# Side-chain changes in an antibody Fv against a Rikenella lipocalin

The site on this lipocalin family protein, from an uncultured Rikenella species, mixes many acidic side chains with aliphatic and aromatic ones, mostly on β-strands. A binder faces the problem of covering nonpolar surface without leaving buried carboxylates unpartnered. All structures and binding effects described here are computed, and none has been measured.

Target sequence: MTWEVYKTYYADEEGSEWDDEYGVAAGCQSFLIITANGTGAMEDIDEGNKHTTSFTYEIESGYVTITDSYGDTERWTVKSLTDKGLVLESICGNETLAIYYKRIK

Starting Fv: VH: EVQLVQSGAEVKKPGESLKISCQAFGYSFSFYYMEWIRQMPGQGLEWIGLIYPGNSKTNYNENFKGQATLSADKSSSTAYLQWSSLKASDTAMYFCARLHGGFLSGFGLDYWGQGTMVTVSS VL: DVVMTQTPLSLPVTPGEPASISCTSGQSLVDSYGNNYLHWYLQKPGQSPKLLIYKASNRLSGVPDRFSGSGSGTDFTLKISRVEAEDVGVYFCSQFLKRTSTFGQGTKLEIK

This is the structural model for those sequences.
Amino acid sequence: MTWEVYKTYYADEEGSEWDDEYGVAAGCQSFLIITANGTGAMEDIDEGNKHTTSFTYEIESGYVTITDSYGDTERWTVKSLTDKGLVLESICGNETLAIYYKRIK
Amino acid sequence: EVQLVQSGAEVKKPGESLKISCQAFGYSFSFYYMEWIRQMPGQGLEWIGLIYPGNSKTNYNENFKGQATLSADKSSSTAYLQWSSLKASDTAMYFCARLHGGFLSGFGLDYWGQGTMVTVSS
Amino acid sequence: DVVMTQTPLSLPVTPGEPASISCTSGQSLVDSYGNNYLHWYLQKPGQSPKLLIYKASNRLSGVPDRFSGSGSGTDFTLKISRVEAEDVGVYFCSQFLKRTSTFGQGTKLEIK
């Protein structure tokens, strides 16, 4: 499955905003590629330059835990998952970041 | 390999403006925050601000709003720090540093430029 | 802005002895999954700072295992189990929250 970032949401104690953390309006593309065997990649593309970051993942009730190539882990809330969309959310202290993906494969 | 190469030392007079550069090599420039940090002689590190080159979004230390301006040129993989109306107290080493972040974030400032010494004196 | 406070500011150490540096944040740096967004840097004399420890306790590749980080929330510690001459320099803690970075004042480690 392949997902593409189309917007982000950011909030803290001072307020909240829909923003563009991934530069979509400026022509940047970021893809999340997930395979059934517990591996995945993030592909970032800007002006034909491509960068790929590989990871492994585990899905737990309502969460995904992602392990990078350095062995460091990140845990994200699966806020929403449908046939067309995925929303991942991370909360640190009073900060919230949510990443909105559309399915493309 | 990842490398940040900064422009050379500058000697300025009070009231003059500054524009220094930080050229990035070996990674996808658009997808990492670039931070600017200064260090006055014998002092600690002072965060100036950051830019995300992918969308040119910036955030500044409140103490430097109206003085510092950050920009980035994606075609040359170069970030810029501009400073209006320099004072003698702006004499410092100015660093750029890459913030390892985004989706798989959390490594801090993993690569730093060599620094640009800016001296402001009458 | 998040205030970061380091102690001590000056740390003379006899070679081979342990050293400990404290960093206190004015705001919690831990997320709901237990990650602490606190990092440690070493600036050796005449050099740019270099990352040593990320997320409070994770050593960057190539950092000797005599360096260790600990703590959670607001109170963090960097320890050097046996100080060597190459460890001389200024140690900084830092955080990144609300799309801002702040640094502690720095701890100058010297061989006495």

Binder residues are marked HC (heavy chain) or LC (light chain) and numbered sequentially along each chain. Unmarked residues belong to the target. Each candidate is built from the current lead, initially the starting Fv, and compared with it.

## 1. HC 28 and HC 107

Changing HC serine 28 to aspartate and HC phenylalanine 107 to lysine produces weaker predicted binding. In the lead, HC Ser28 rests against His51 and HC Phe107 against Tyr70. The candidate has no reliable pose, so its contacts cannot be read, though a new carboxylate may be unwelcome near Asp44 and Asp46.

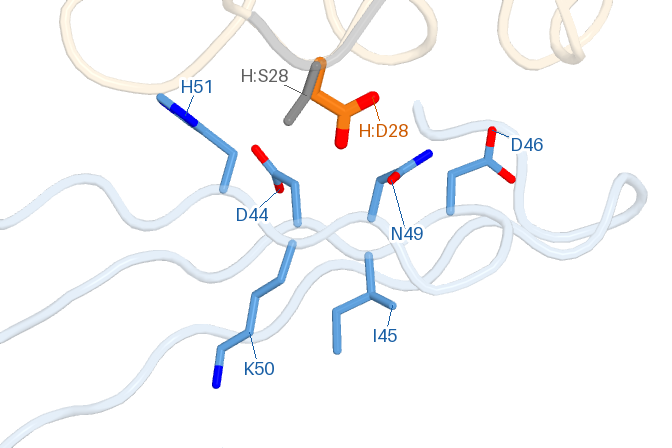
HC serine 28 to aspartate, overlaid on the earlier pose near Asp44, Asp46 and His51, with the old side chain gray, the new one orange and target residues blue. These views use one predicted model apiece and draw its polar contacts as dashes; the text follows the consensus of the predictions, so the two can differ.

## 2. HC 100 and HC 103

If the binder takes on HC histidine 100 to lysine and HC phenylalanine 103 to leucine, its engagement will likely be greatly enhanced. HC Lys100 grazes Met42, where histidine had no stable contact. HC Leu103 keeps the ring's packing on Met42, Ile66 and Trp76, but gives up Leu32, Leu88, Ile99 and a backbone hydrogen bond to Tyr22. Leucine may fit this hydrophobic cluster more comfortably, although the contacts do not explain so large a gain. Both changes are carried forward.

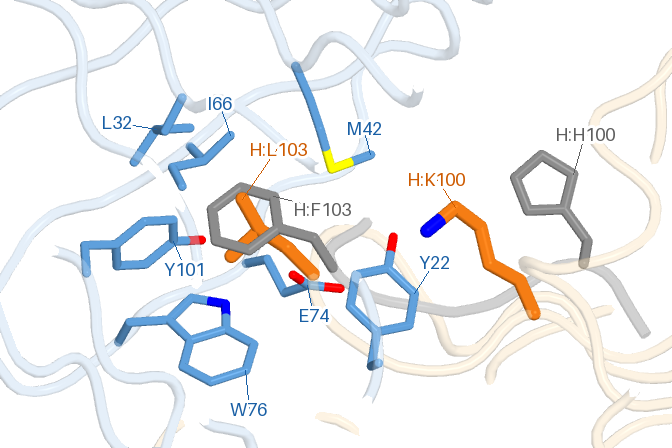
HC phenylalanine 103 to leucine and HC histidine 100 to lysine, with Met42, Ile66 and Trp76.

## 3. HC 107 and LC 99

The candidate with HC phenylalanine 107 to leucine and LC arginine 99 to isoleucine is predicted to be much the weaker binder. HC Leu107 loses the contact with Tyr70. LC Ile99 lies against Trp18 as arginine did, but removes a positive charge from an acidic neighborhood, which may add to the cost.

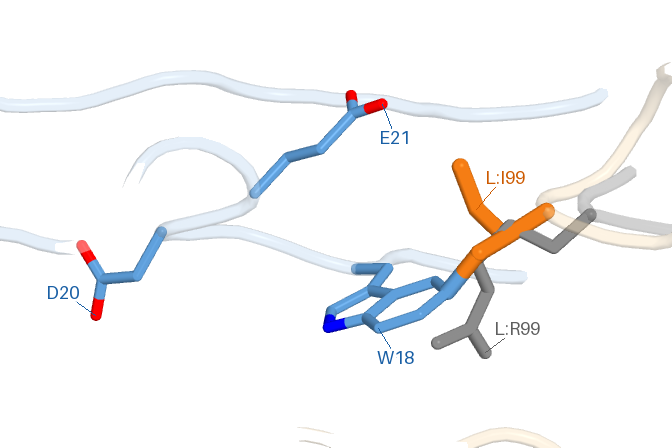
LC arginine 99 to isoleucine, with Trp18, Asp20 and Glu21.

## 4. LC 29 and LC 97

With LC leucine 29 to aspartate and LC leucine 97 to tryptophan, the binder's hold is expected to loosen sharply. Both leucines lightly touch Cys92 in the lead, and LC Leu97 also brushes Glu95. No dependable pose emerges, leaving added charge and added bulk as unconfirmed explanations.

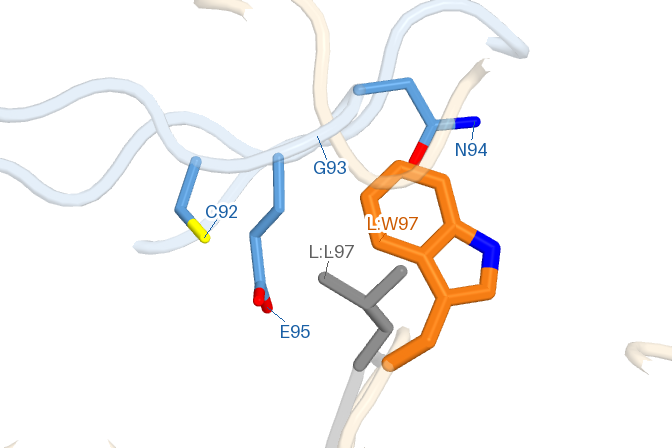
LC leucine 97 to tryptophan, overlaid on the earlier pose beside Cys92 and Glu95.

## 5. HC 107 and LC 99

Given HC phenylalanine 107 to lysine and LC arginine 99 to lysine, the Fv is predicted to bind far more tightly. HC Lys107, in CDR-H3, trades packing on Tyr70 for salt bridges with Asp68 and Asp72. LC Lys99 pairs with Asp19 and Glu21, where arginine lay against Trp18, and HC Leu104 gains Met42 and Phe55. Charge pairing plausibly drives the gain. HC Lys107 also appeared in candidate 1, so its value seems to depend on the surrounding sequence. This candidate becomes the current lead.

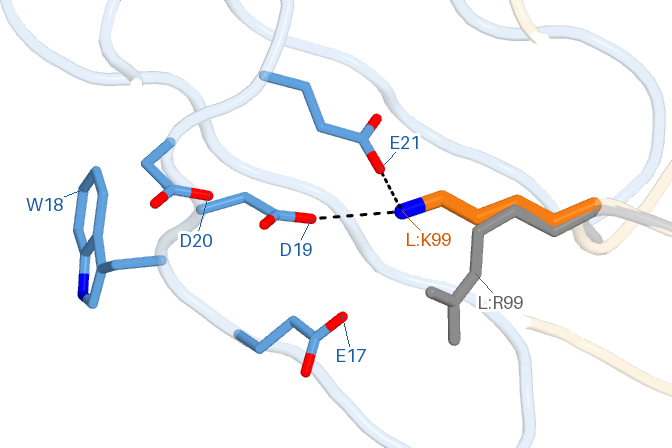
LC arginine 99 to lysine, with Trp18, Asp19 and Glu21.

## 6. HC 101 and LC 60

For HC glycine 101 to glutamine with LC leucine 60 to alanine, predicted binding is essentially unchanged. HC Gln101 packs against Tyr22, which glycine only grazed, but HC Tyr33 loses its hydrogen bond to that residue, perhaps offsetting the benefit. LC 60 makes no lasting target contact in either form. Neither change is adopted here.

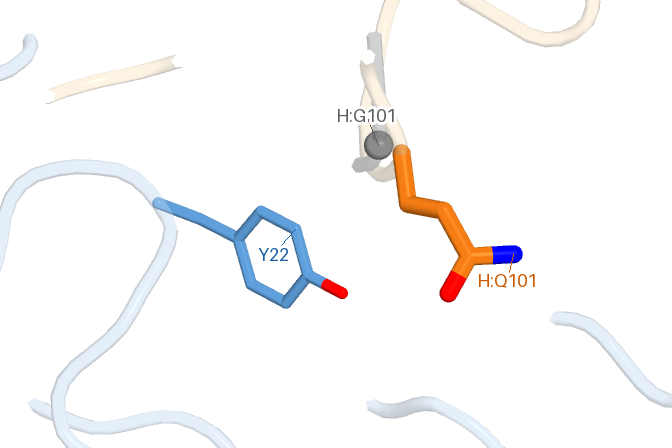
HC glycine 101 to glutamine, beside Tyr22.

## 7. HC 32 and HC 107

Changing HC tyrosine 32 to asparagine and HC lysine 107 to glycine produces much weaker predicted binding. Neither residue at HC 32 holds a target contact, whereas HC Gly107 forfeits the salt bridges to Asp68 and Asp72. Their loss is the likelier cause, although HC Tyr32 could help shape its loop.

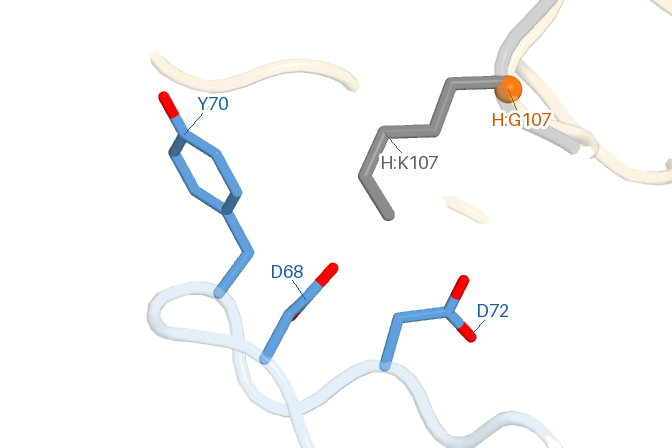
HC lysine 107 to glycine, with Asp68, Tyr70 and Asp72.

## 8. HC 33 and LC 33

If the binder acquires HC tyrosine 33 to proline and LC tyrosine 33 to glutamate, engagement will likely be severely impaired. HC Pro33 cannot supply the tyrosine's hydrogen bonds to Glu21 and Tyr22, and may distort CDR-H1. LC Glu33 preserves contacts with Tyr63, Arg75 and Thr77 and adds a bond to the Thr77 backbone, but brings negative charge to an acidic target. Either change could be responsible.

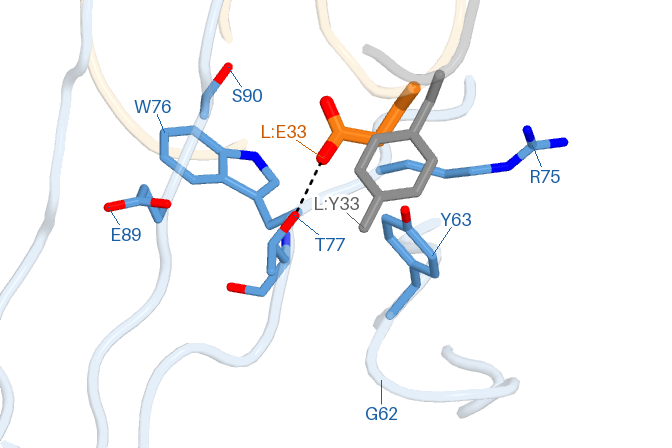
LC tyrosine 33 to glutamate, with Tyr63, Arg75 and Thr77.

## 9. HC 31 and LC 98

The candidate carrying HC phenylalanine 31 to methionine and LC lysine 98 to tryptophan is modelled as a far weaker binder. HC Phe31 covers a broad patch including Tyr22, Cys28, Ser30 and Asp44 through Asp46, of which methionine retains only Cys28 and Asp44. LC Trp98 packs on Tyr10, Ser90, Glu95 and Leu97 but loses the lysine's salt bridge to Glu13. The new packing apparently cannot repay these losses.

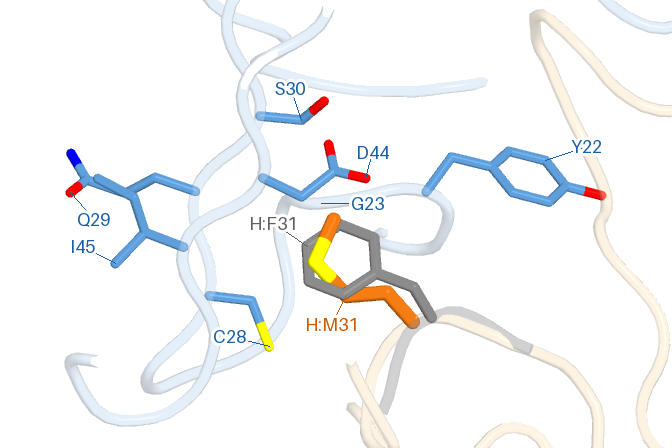
HC phenylalanine 31 to methionine, with Tyr22, Cys28, Asp44 and Ile45.

## 10. HC 54 and HC 107

Provided HC glycine 54 to aspartate and HC lysine 107 to isoleucine are present, the predicted hold loosens greatly. In the lead, HC Gly54 skims Ala25 and Cys28, while HC Lys107 pairs with Asp68 and Asp72. The candidate's pose is too uncertain to interpret, but both changes make the binder more negative, which probably suits this surface poorly.

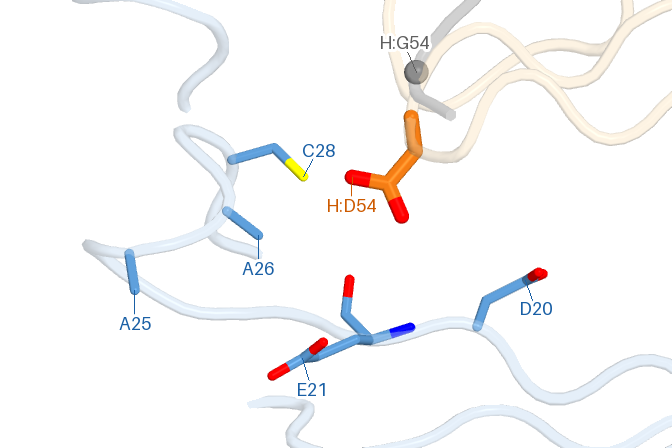
HC glycine 54 to aspartate, with Asp20, Glu21, Ala25 and Cys28.

## 11. LC 37 and LC 99

With LC tyrosine 37 to phenylalanine and LC lysine 99 to leucine, the Fv is predicted to bind far more loosely. LC 37 packs on Cys92 with or without its hydroxyl. LC Leu99 exchanges the salt bridges to Asp19 and Glu21 for packing on Tyr10 and Trp18, and HC Tyr33 shifts its hydrogen bonding from Glu21 and Tyr22 to Asp20. As in candidate 3, an aliphatic residue seems a poor replacement for the charge at LC 99.

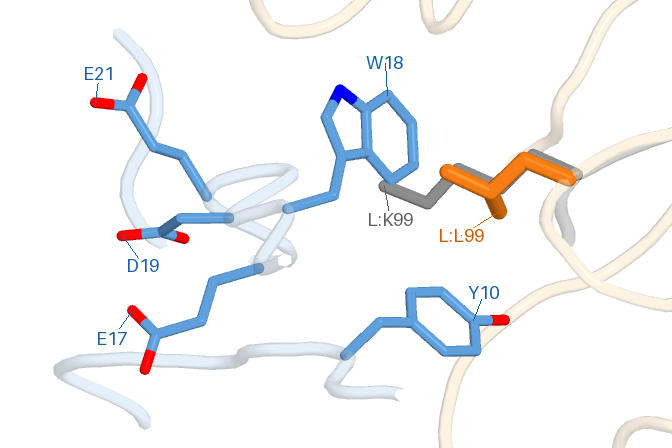
LC lysine 99 to leucine, with Tyr10, Trp18, Asp19 and Glu21.

## 12. HC 101 and LC 33

For HC glycine 101 to histidine with LC tyrosine 33 to asparagine, predicted binding deteriorates. HC His101 goes beyond glycine's light touch, making a backbone hydrogen bond to Tyr22 and packing on Leu97. LC Asn33 gains hydrogen bonds to the backbone of Arg75, Thr77 and Glu89 but leaves Tyr63, and LC Tyr37 loses Cys92. The added polar contacts may be worth less than the lost aromatic packing.

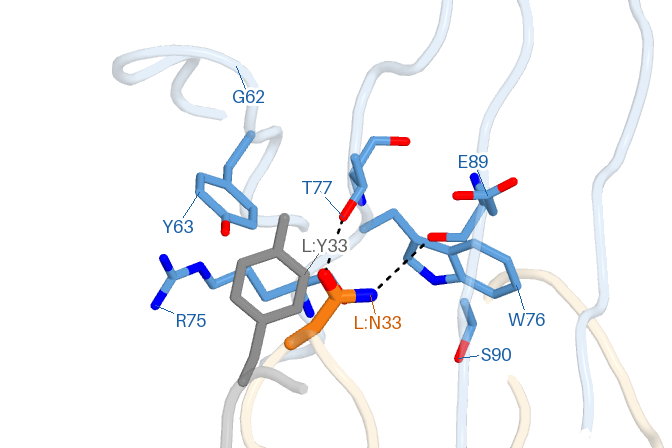
LC tyrosine 33 to asparagine, with Tyr63, Arg75, Thr77 and Glu89.

## 13. HC 54 and HC 101

Changing HC glycine 54 to isoleucine and HC glycine 101 to glutamine produces tighter predicted binding. Both glycines made only glancing contact. HC Ile54, in CDR-H2, now packs on Tyr22 and Cys28, and HC Gln101 on Leu97, although HC Tyr33 loses its hydrogen bond to Glu21. Because the glutamine brought no net gain in candidate 6, nonpolar packing by isoleucine is the likelier contributor. Both changes enter the current lead.

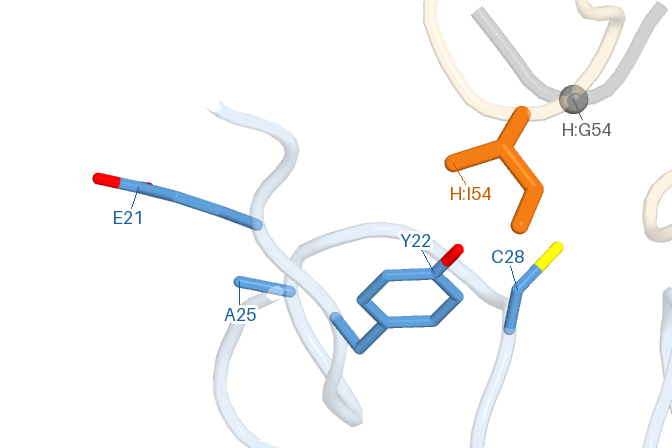
HC glycine 54 to isoleucine, with Tyr22, Ala25 and Cys28.

## 14. HC 31 and LC 33

If the binder takes on HC phenylalanine 31 to tyrosine and LC tyrosine 33 to asparagine, engagement will likely be impaired. HC Tyr31 keeps most of the ring's packing and adds hydrogen bonds to the backbone of Gln29 and Ile45. LC Asn33 bonds to Arg75 and Thr77 but again leaves Tyr63, and LC Tyr37 again loses Cys92. The parallel with candidate 12 casts suspicion on the asparagine without isolating it.

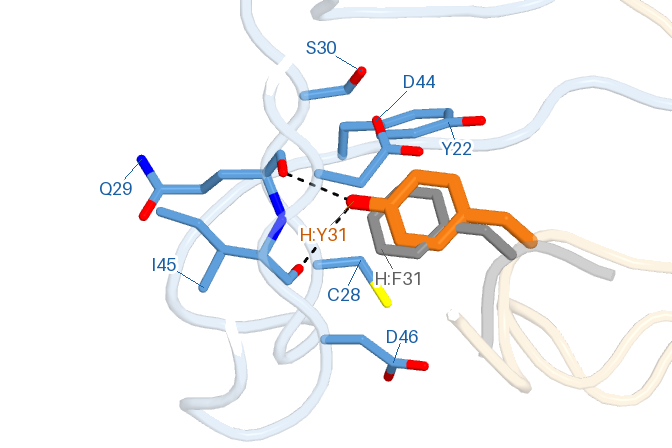
HC phenylalanine 31 to tyrosine, with Tyr22, Cys28, Gln29 and Ile45.

## 15. HC 30 and LC 97

The candidate with HC serine 30 to asparagine and LC leucine 97 to asparagine is computed to be much the weaker binder. HC Asn30 preserves serine's hydrogen bonds to Asp46 and adds Cys28, while LC 97 still touches Glu95. Elsewhere, HC Leu103 loses Met42 and HC Lys107 loses Tyr70, but LC Lys99 gains salt bridges to Asp12 and Glu14. These mixed shifts do not account for so large a decline.

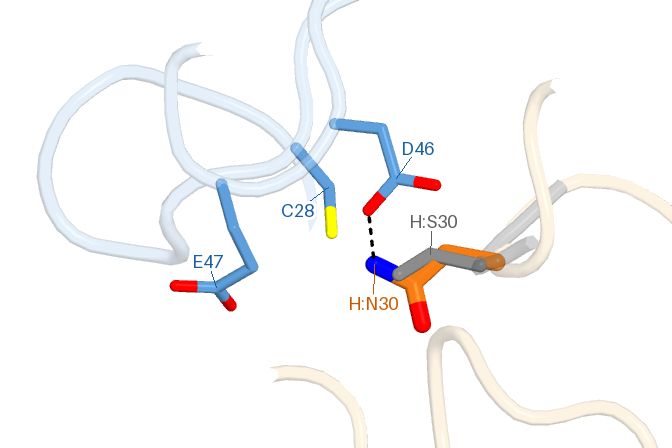
HC serine 30 to asparagine, with Cys28, Asp46 and Glu47.

## 16. HC 100 and LC 99

With HC lysine 100 to tyrosine and LC lysine 99 to arginine, the hold is expected to loosen greatly. HC 100 only grazes Met42 in either form. LC Arg99 packs on Tyr10 and Trp18, as lysine does in the current lead. HC Leu104 loses Met42, and LC Lys55 its packing on Asp72. Lost positive charge at HC 100 may matter, but the contacts offer little explanation.

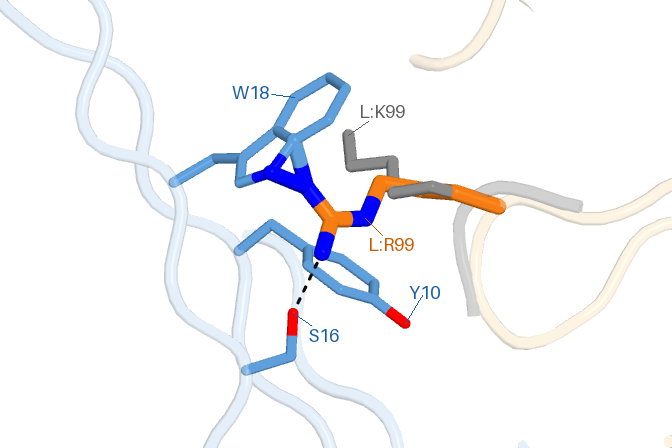
LC lysine 99 to arginine, with Tyr10, Ser16 and Trp18.

## The final design

Candidate 13 is the best overall, with a confidently modelled interface and far stronger predicted binding than the starting Fv. It carries HC Ile54, HC Lys100, HC Gln101, HC Leu103, HC Lys107 and LC Lys99.

Final Fv: VH: EVQLVQSGAEVKKPGESLKISCQAFGYSFSFYYMEWIRQMPGQGLEWIGLIYPINSKTNYNENFKGQATLSADKSSSTAYLQWSSLKASDTAMYFCARLKQGLLSGKGLDYWGQGTMVTVSS VL: DVVMTQTPLSLPVTPGEPASISCTSGQSLVDSYGNNYLHWYLQKPGQSPKLLIYKASNRLSGVPDRFSGSGSGTDFTLKISRVEAEDVGVYFCSQFLKKTSTFGQGTKLEIK

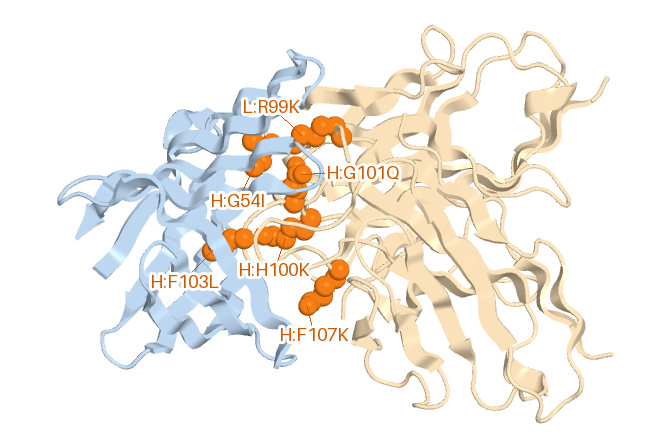
The final complex, with the target pale blue, the binder pale orange and side chains that differ from the start as orange spheres.

## What this target favors

The predictions favor a hydrophobic CDR-H3 tip surrounded by lysines. HC Leu103 and HC Leu104 together cover Met42, Phe55, Ile66, Trp76 and Ile99. HC Lys107 pairs with Asp68 and Asp72, supported by salt bridges from LC Lys55, LC Lys98, HC Lys57 and HC Lys74 to other carboxylates or to Asp72 itself. Lysine also appears preferred at HC 100 and LC 99, though neither forms a salt bridge in the final model.

Around Tyr22 and Cys28, the models favor a phenyl ring at HC 31 and a branched nonpolar side chain at HC 54. They also favor keeping HC Ser30 bonded to Asp46, tyrosine at HC 33, and LC Tyr33 against Tyr63 and Arg75.

They argue against adding acidic residues, replacing interface lysines with neutral ones, and trading aromatic packing for extra hydrogen bonds. Because every candidate pairs two changes, each single-position preference remains an inference.